Student: The target is a putative bacterial cupin superfamily protein: MGPSYVVNVADATAFEHPLSGITIDFDRPGTHFDDTGINIQVLQPGQPSCKYHHESVQEDFLVLAGECLLLLDGEERPLRTWDFVHCEPGATHAFVGAGDGPCWLLQIGARRKGQTLAYPPSELAARYGAEGVQGPEPYADWPSEARPVAPPLPGQPMTN

The starting minibinder is: MRKRITRPLDDGRTLVIEQDDDDDGRVDVRVYLERDGEVDAVLAIIKMHNGRPIMHARFNPDGSPGSLTADTANRIVALVRD

Computed backbone of the complex, before any changes:
Amino acid sequence: MGPSYVVNVADATAFEHPLSGITIDFDRPGTHFDDTGINIQVLQPGQPSCKYHHESVQEDFLVLAGECLLLLDGEERPLRTWDFVHCEPGATHAFVGAGDGPCWLLQIGARRKGQTLAYPPSELAARYGAEGVQGPEPYADWPSEARPVAPPLPGQPMTN
Amino acid sequence: MRKRITRPLDDGRTLVIEQDDDDDGRVDVRVYLERDGEVDAVLAIIKMHNGRPIMHARFNPDGSPGSLTADTANRIVALVRD
């Protein structure tokens, strides 16, 4: 575990993946969240948050800014700022950035001993580049290299 | 589950490699330098699934972005597991 701390998102670690956008992590060296995984993901229009998957634990999400598309149990639906999503254990999901600009998505995943994770095939997810490769390496078709970036905040001026 | 390896350096800093495993095959690895119990520099972040890196980023010693191949990321993780 580790001691309690406060970090502003502007000071958090962030890194940009070429296909899935920016992840803003709140973990610090020397700490580990035992009960939940928590991050913010920033998705440009068309970027999938992850490969389409389900976990044996609940996951919960909040759209902090912008718009995205939720893929959930074979259906797609648009989301807007302040929409909250509860995924029960076993619900298959992924998010895709949408609208005219980036989407900030707060993501909270439960962590439990013995939890499972699977990436089922999906024509819907394939349409958005979010279908996992079948077998033990669902991300084999994505690049693994990401780059550190300053965490972008909603409403901040764009660098020119 | 956390594993932690430290190595003191000649300049008064300590190299730290931390690994945190989830039960579903996901693993986070962080590589950083400490001085006097405080983080001085982050050198690499590696996220793994089923023994393969799925995302990794390297920082130069001055904190600027660097690069890290998937092969090198796997070698770093192998060091922590030993």

Tutor: Every structure and outcome here is a computed prediction, not a measurement.

Student: Is the D22Y variant worth pursuing for binding?

Tutor: Yes, it is predicted to bind better and becomes the incumbent. Binder Asp22, on strand 2, only grazes target His32 and Arg111. Tyr22 rests against both and hydrogen-bonds to Arg111. Its broad ring probably outweighs the loss of binder Lys47's salt bridge to target Asp25.

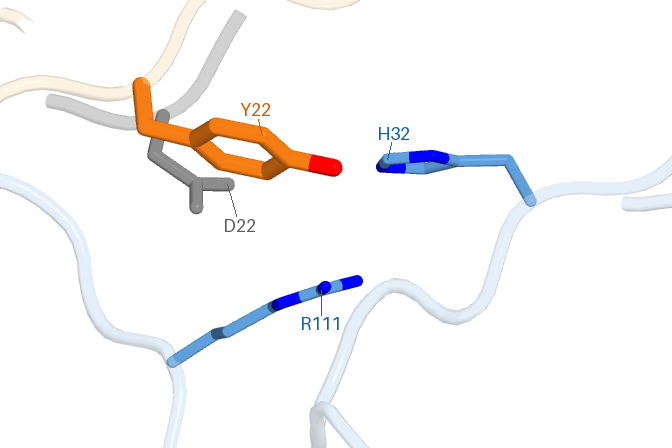
D22Y beside target His32 and Arg111, with the old side chain gray, the new one orange and target residues blue. Throughout, dashed lines are the polar contacts of just the one model drawn; the description keeps to bonds found in a majority of the models.

Student: After F59W, how well does this binder bind?

Tutor: Better than before, by prediction, so the change stays. On strand 5, either ring lies against target Thr13 and Pro148, but tryptophan may cover them more fully. Some neighboring packing shifts, and binder Leu68 gains a backbone hydrogen bond to target Glu145.

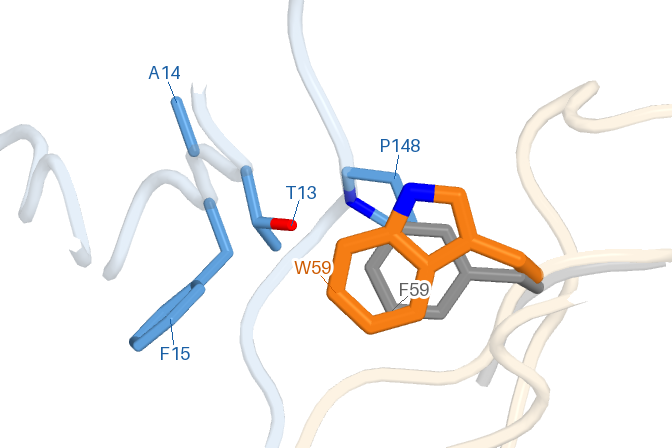
F59W with target Thr13, Ala14, Phe15 and Pro148.

Student: If D23Q were made, would you call the result a stronger or weaker binder?

Tutor: Neither; predicted binding is comparable, and the incumbent stays. Binder Asp23, in a loop, touches target Lys113 and Gly114 and hydrogen-bonds to the latter's backbone. Glutamine gives that up, and binder Asp24 loses its bond to target Gln115, suggesting these contacts contribute little.

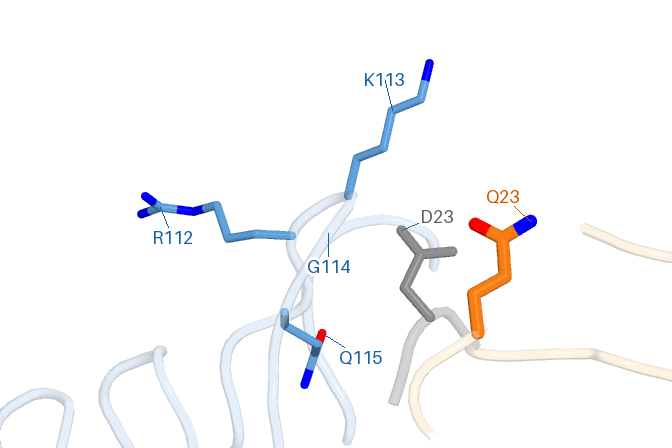
D23Q with target Arg112, Lys113, Gly114 and Gln115.

Student: Is H56I+L68K worse at binding than the incumbent?

Tutor: Yes, it is predicted to be worse and is dropped. Binder Ile56 keeps strand 5's backbone pairing with target Ser144 and Ala146, but lacks histidine's additional bond to Ser144 and its packing against Ser144 and Glu145. Binder loop position 68 also loses its bond to Glu145. Either change could be responsible.

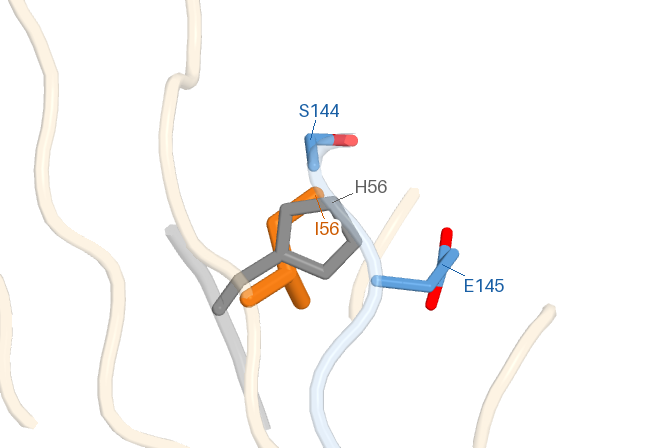
H56I with target Ser144 and Glu145.

Student: Is I5L+E34Q a poorer binder of the target than the incumbent?

Tutor: No, it is a better binder in the predictions, and both changes carry forward. Neither position, on strands 1 and 3, holds a steady target contact before or after, so the contacts don't explain the gain.

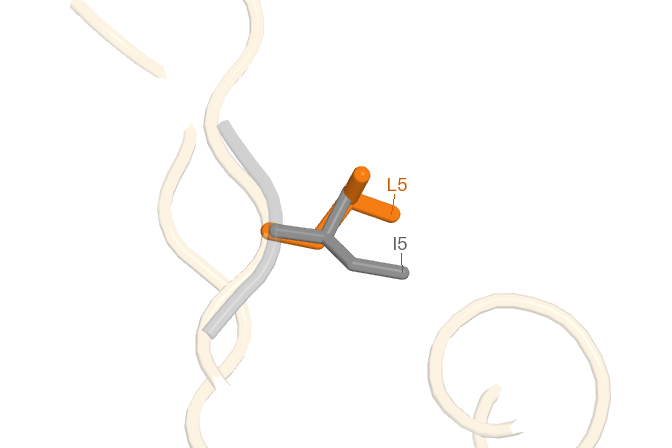
I5L, with no target residue near enough to draw.

Student: Which direction does binding move with S67A?

Tutor: Downward, as modelled, so serine stays. Binder Ser67, in a loop, only brushes target Glu145, but with alanine that touch disappears, along with binder Leu68's backbone bond to Glu145. The serine hydroxyl may help position the loop.

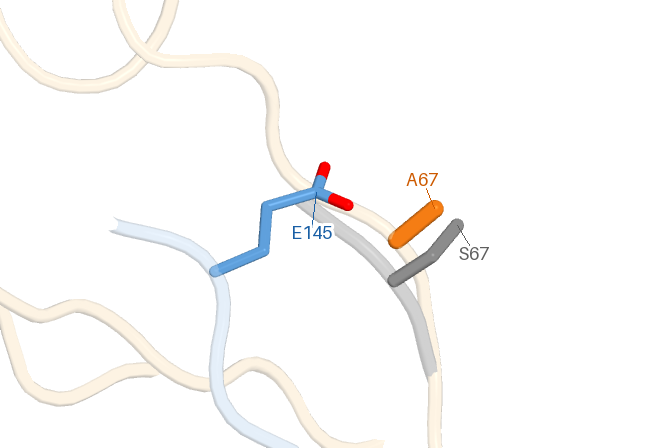
S67A with target Glu145.

Student: Is H49K+G66M worth pursuing for binding?

Tutor: No, it is predicted to bind far worse. Binder His49, on strand 4, sits against target Leu117 and Pro138, while lysine keeps only Pro138. Loop position 66 skims target Pro148 either way, but binder Leu68 loses its bond to target Glu145. A charge may suit the nonpolar patch poorly, or the loop may need glycine's flexibility; this round cannot separate them.

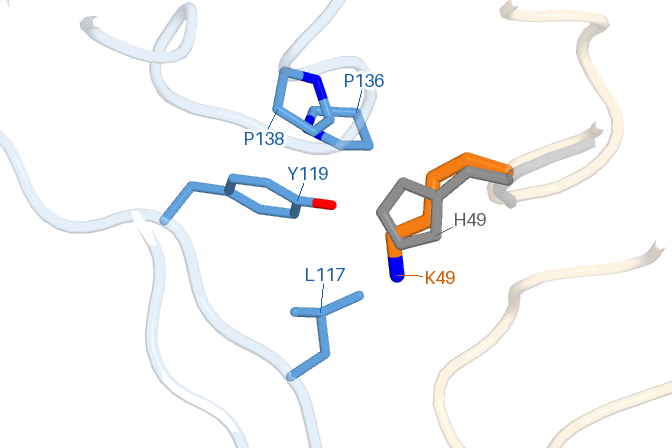
H49K with target Leu117, Tyr119, Pro136 and Pro138.

Student: After R4T, how well does this binder bind?

Tutor: It is expected to bind about as well as before, so the incumbent stands. Neither arginine nor threonine at this strand 1 position steadily engages the target.

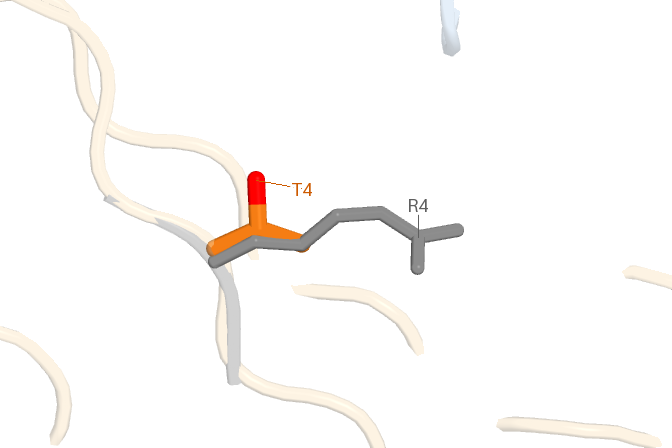
R4T, with no target residue close enough to show.

Student: Would D28M+R30K+Y32M+L68F make a stronger or weaker binder?

Tutor: Far weaker, by prediction, so none is kept. On strand 3, binder Met28 loses aspartate's faint touch on target Arg111, and binder Met32 still meets target Pro29 but lacks tyrosine's bond to the Gly30 backbone. Binder Lys30 preserves the salt bridge to target Asp27, and binder Phe68 the backbone bond to target Glu145. Such modest losses don't fully explain so large a drop.

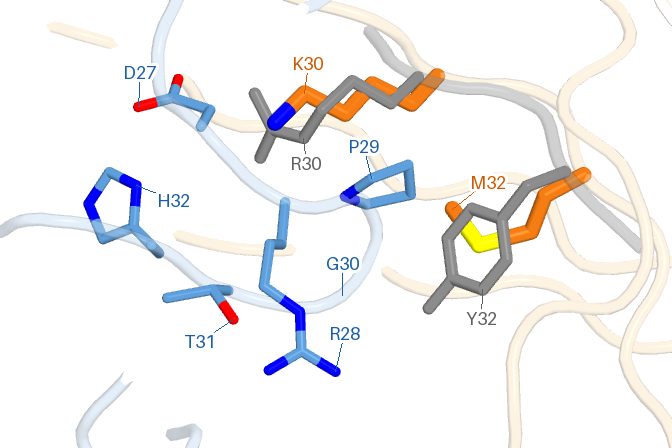
R30K+Y32M with target Asp27 through His32.

Student: Is D23E+Y32F+M55R+A57I worse at binding than the incumbent?

Tutor: Yes, it is computed to be worse and is set aside. Binder Glu23 keeps the bond to target Gly114, but binder Phe32, lacking a hydroxyl, loses the one to target Gly30. On strand 5, Arg55 and Ile57 keep their predecessors' partners, including target Phe15, while binder Ile45 comes off that ring. Added charge or bulk may disturb the patch, though no change is isolated.

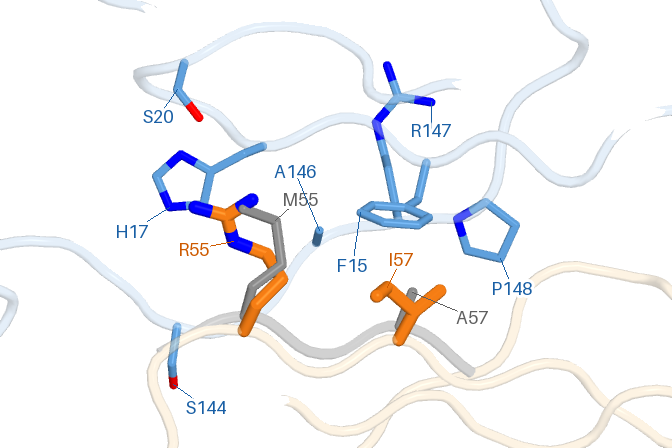
M55R+A57I with target Phe15, His17, Ala146 and Pro148.

Student: Is D20L+D23H+Y32R+I54E a poorer binder than the incumbent?

Tutor: Yes, a poorer one as modelled, so it is discarded. Binder Leu20, on strand 2, cannot keep aspartate's hydrogen bond to target His32, and binder His23 lets go of target Gly114. Binder Arg32 trades the bond to target Gly30 for a salt bridge with Asp27. Binder Glu54 puts a charge against target Tyr139, where isoleucine offered a nonpolar surface. Any of these might contribute.

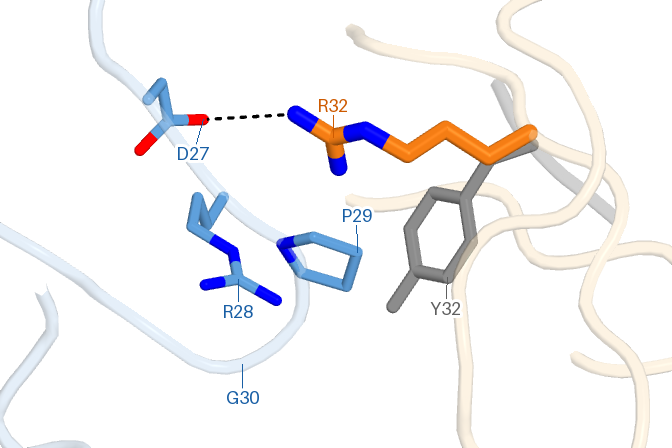
Y32R with target Asp27, Arg28, Pro29 and Gly30.

Student: Which direction does binding move with R4T+Y22Q+W59F+S67T?

Tutor: Sharply downward in the predictions, leaving the incumbent in place. Binder Gln22 loses tyrosine's packing against target His32 and Arg111, and binder Phe59 keeps target Pro148 but not Thr13. Binder Thr67 still grazes target Glu145, though neighboring Leu68 loses its bond there, and binder Thr4 makes no steady contact. Removing Tyr22 and Trp59 plausibly matters, since each helped on its own.

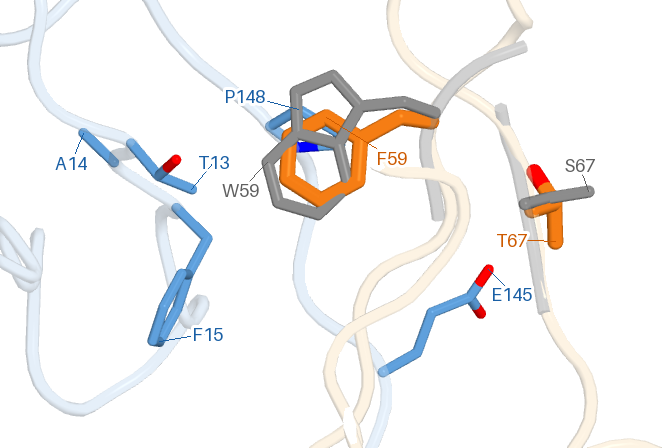
W59F+S67T with target Thr13, Phe15, Glu145 and Pro148.

Student: Is N50S worth pursuing?

Tutor: Not for binding; the prediction is about unchanged, and asparagine stays. Binder Asn50, in a loop, hydrogen-bonds to the backbone of target Pro136, which the shorter serine hardly reaches. That bond appears dispensable.

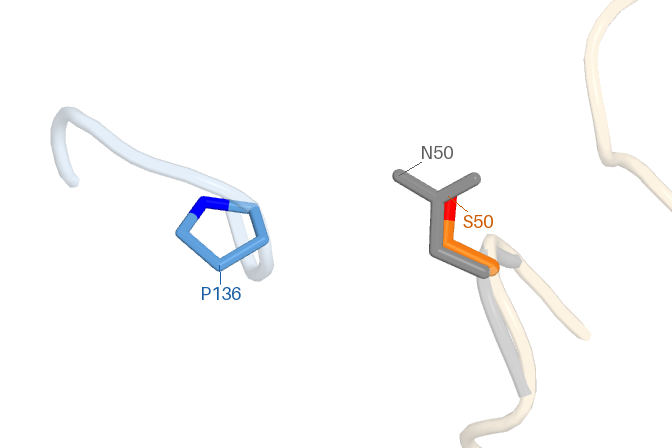
N50S with target Pro136.

Student: After E18N+W59S, how well does this binder bind?

Tutor: Less well than before, by prediction, so neither is adopted. On strand 2, binder Asn18 bonds to the backbone of target Pro29, where glutamate reached Gly30. Binder Ser59 leaves target Thr13 and scarcely meets Pro148. Losing the large ring is a likely cost, perhaps cushioned by binder Arg2's new salt bridge to target Asp27.

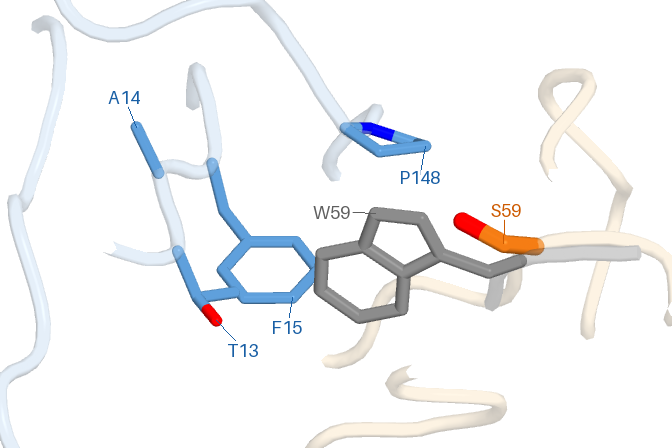
W59S with target Thr13, Ala14, Phe15 and Pro148.

Student: If W59K were made, would you call the result stronger or weaker?

Tutor: Far weaker, as computed, so tryptophan stays. Binder Lys59 still reaches target Pro148 but loses Thr13, and new contacts elsewhere don't compensate. This round isolates the position, suggesting that a slim, charged chain cannot replace a broad aromatic face.

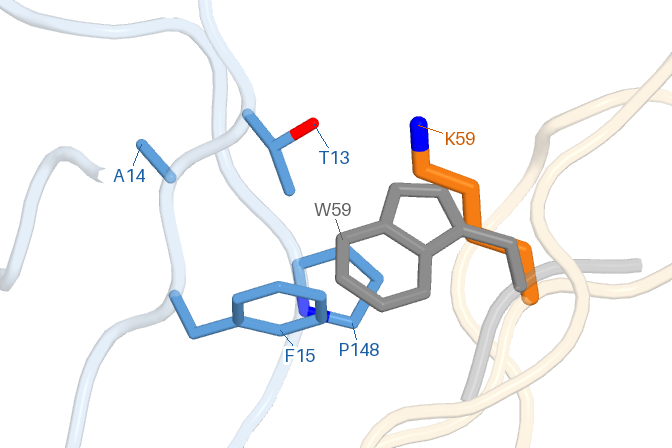
W59K with target Thr13, Ala14, Phe15 and Pro148.

Student: Is R4T+E18P+Q19A+R52H worse at binding than the incumbent?

Tutor: No, it is predicted to be better, and all the changes are kept. On strand 5, binder His52 replaces arginine's salt bridge to target Glu137 with a hydrogen bond. Binder positions 4 and 19 remain off the interface, and Pro18 and Tyr32 lack the earlier bonds to target Gly30. Meanwhile binder Arg2 gains a salt bridge to target Asp27 and bonds to the Arg28 and Pro29 backbones. That rearrangement may explain the gain, but no single change can take credit.

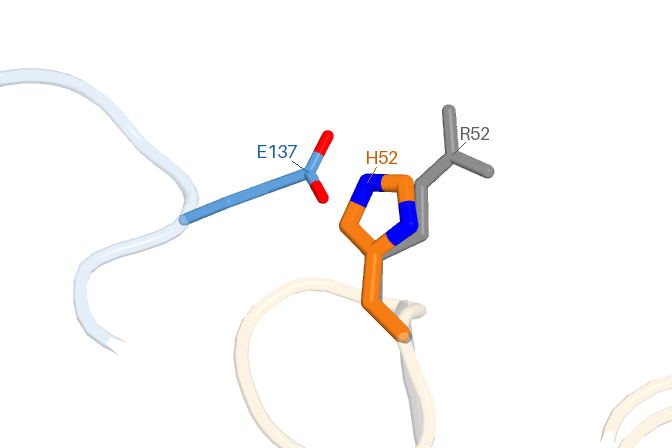
R52H with target Glu137.

Student: Which design is best overall?

Tutor: The one carrying R4T+I5L+E18P+Q19A+D22Y+E34Q+R52H+F59W, predicted to bind far better than the start, with a confidently modelled interface: MRKTLTRPLDDGRTLVIPADDYDDGRVDVRVYLQRDGEVDAVLAIIKMHNGHPIMHARWNPDGSPGSLTADTANRIVALVRD

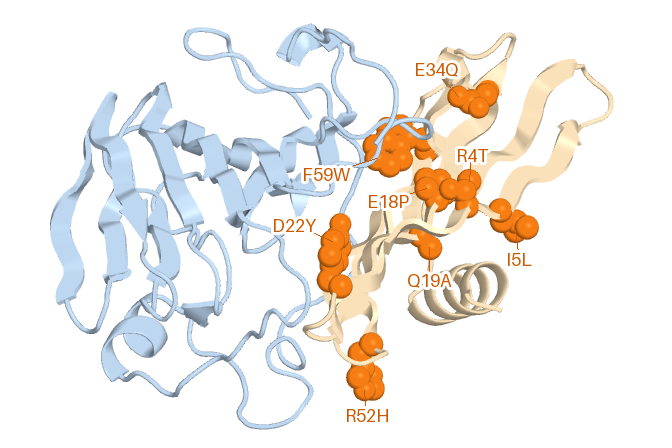
The final complex, with the target pale blue, the binder pale orange and side chains that differ from the start as orange spheres.

Student: What does this target want from a binder?

Tutor: The predictions most clearly favor large aromatics: binder Trp59 against target Thr13, Phe15 and Pro148, and binder Tyr22 against target Arg111. They also favor binder Ser67, perhaps for holding its loop near target Glu145.

Combined changes give less certain support for binder His56 where strand 5 pairs with target Ser144 and Ala146, binder His49 against target Leu117 and Pro138, and binder Tyr32 beside target Pro29. The same goes for nonpolar binder Ile54 at target Tyr139, and binder Met55 and Ala57 at target Phe15. In the final model, binder Arg2 and Arg30 supply positive charge to target Asp27.

The predictions argue against shrinking the aromatics or putting lysine at binder position 59 and, more tentatively, against adding charges at the nonpolar patches. The hydrogen bonds from binder loop residues Asp23 and Asn50 can each be lost at little predicted cost.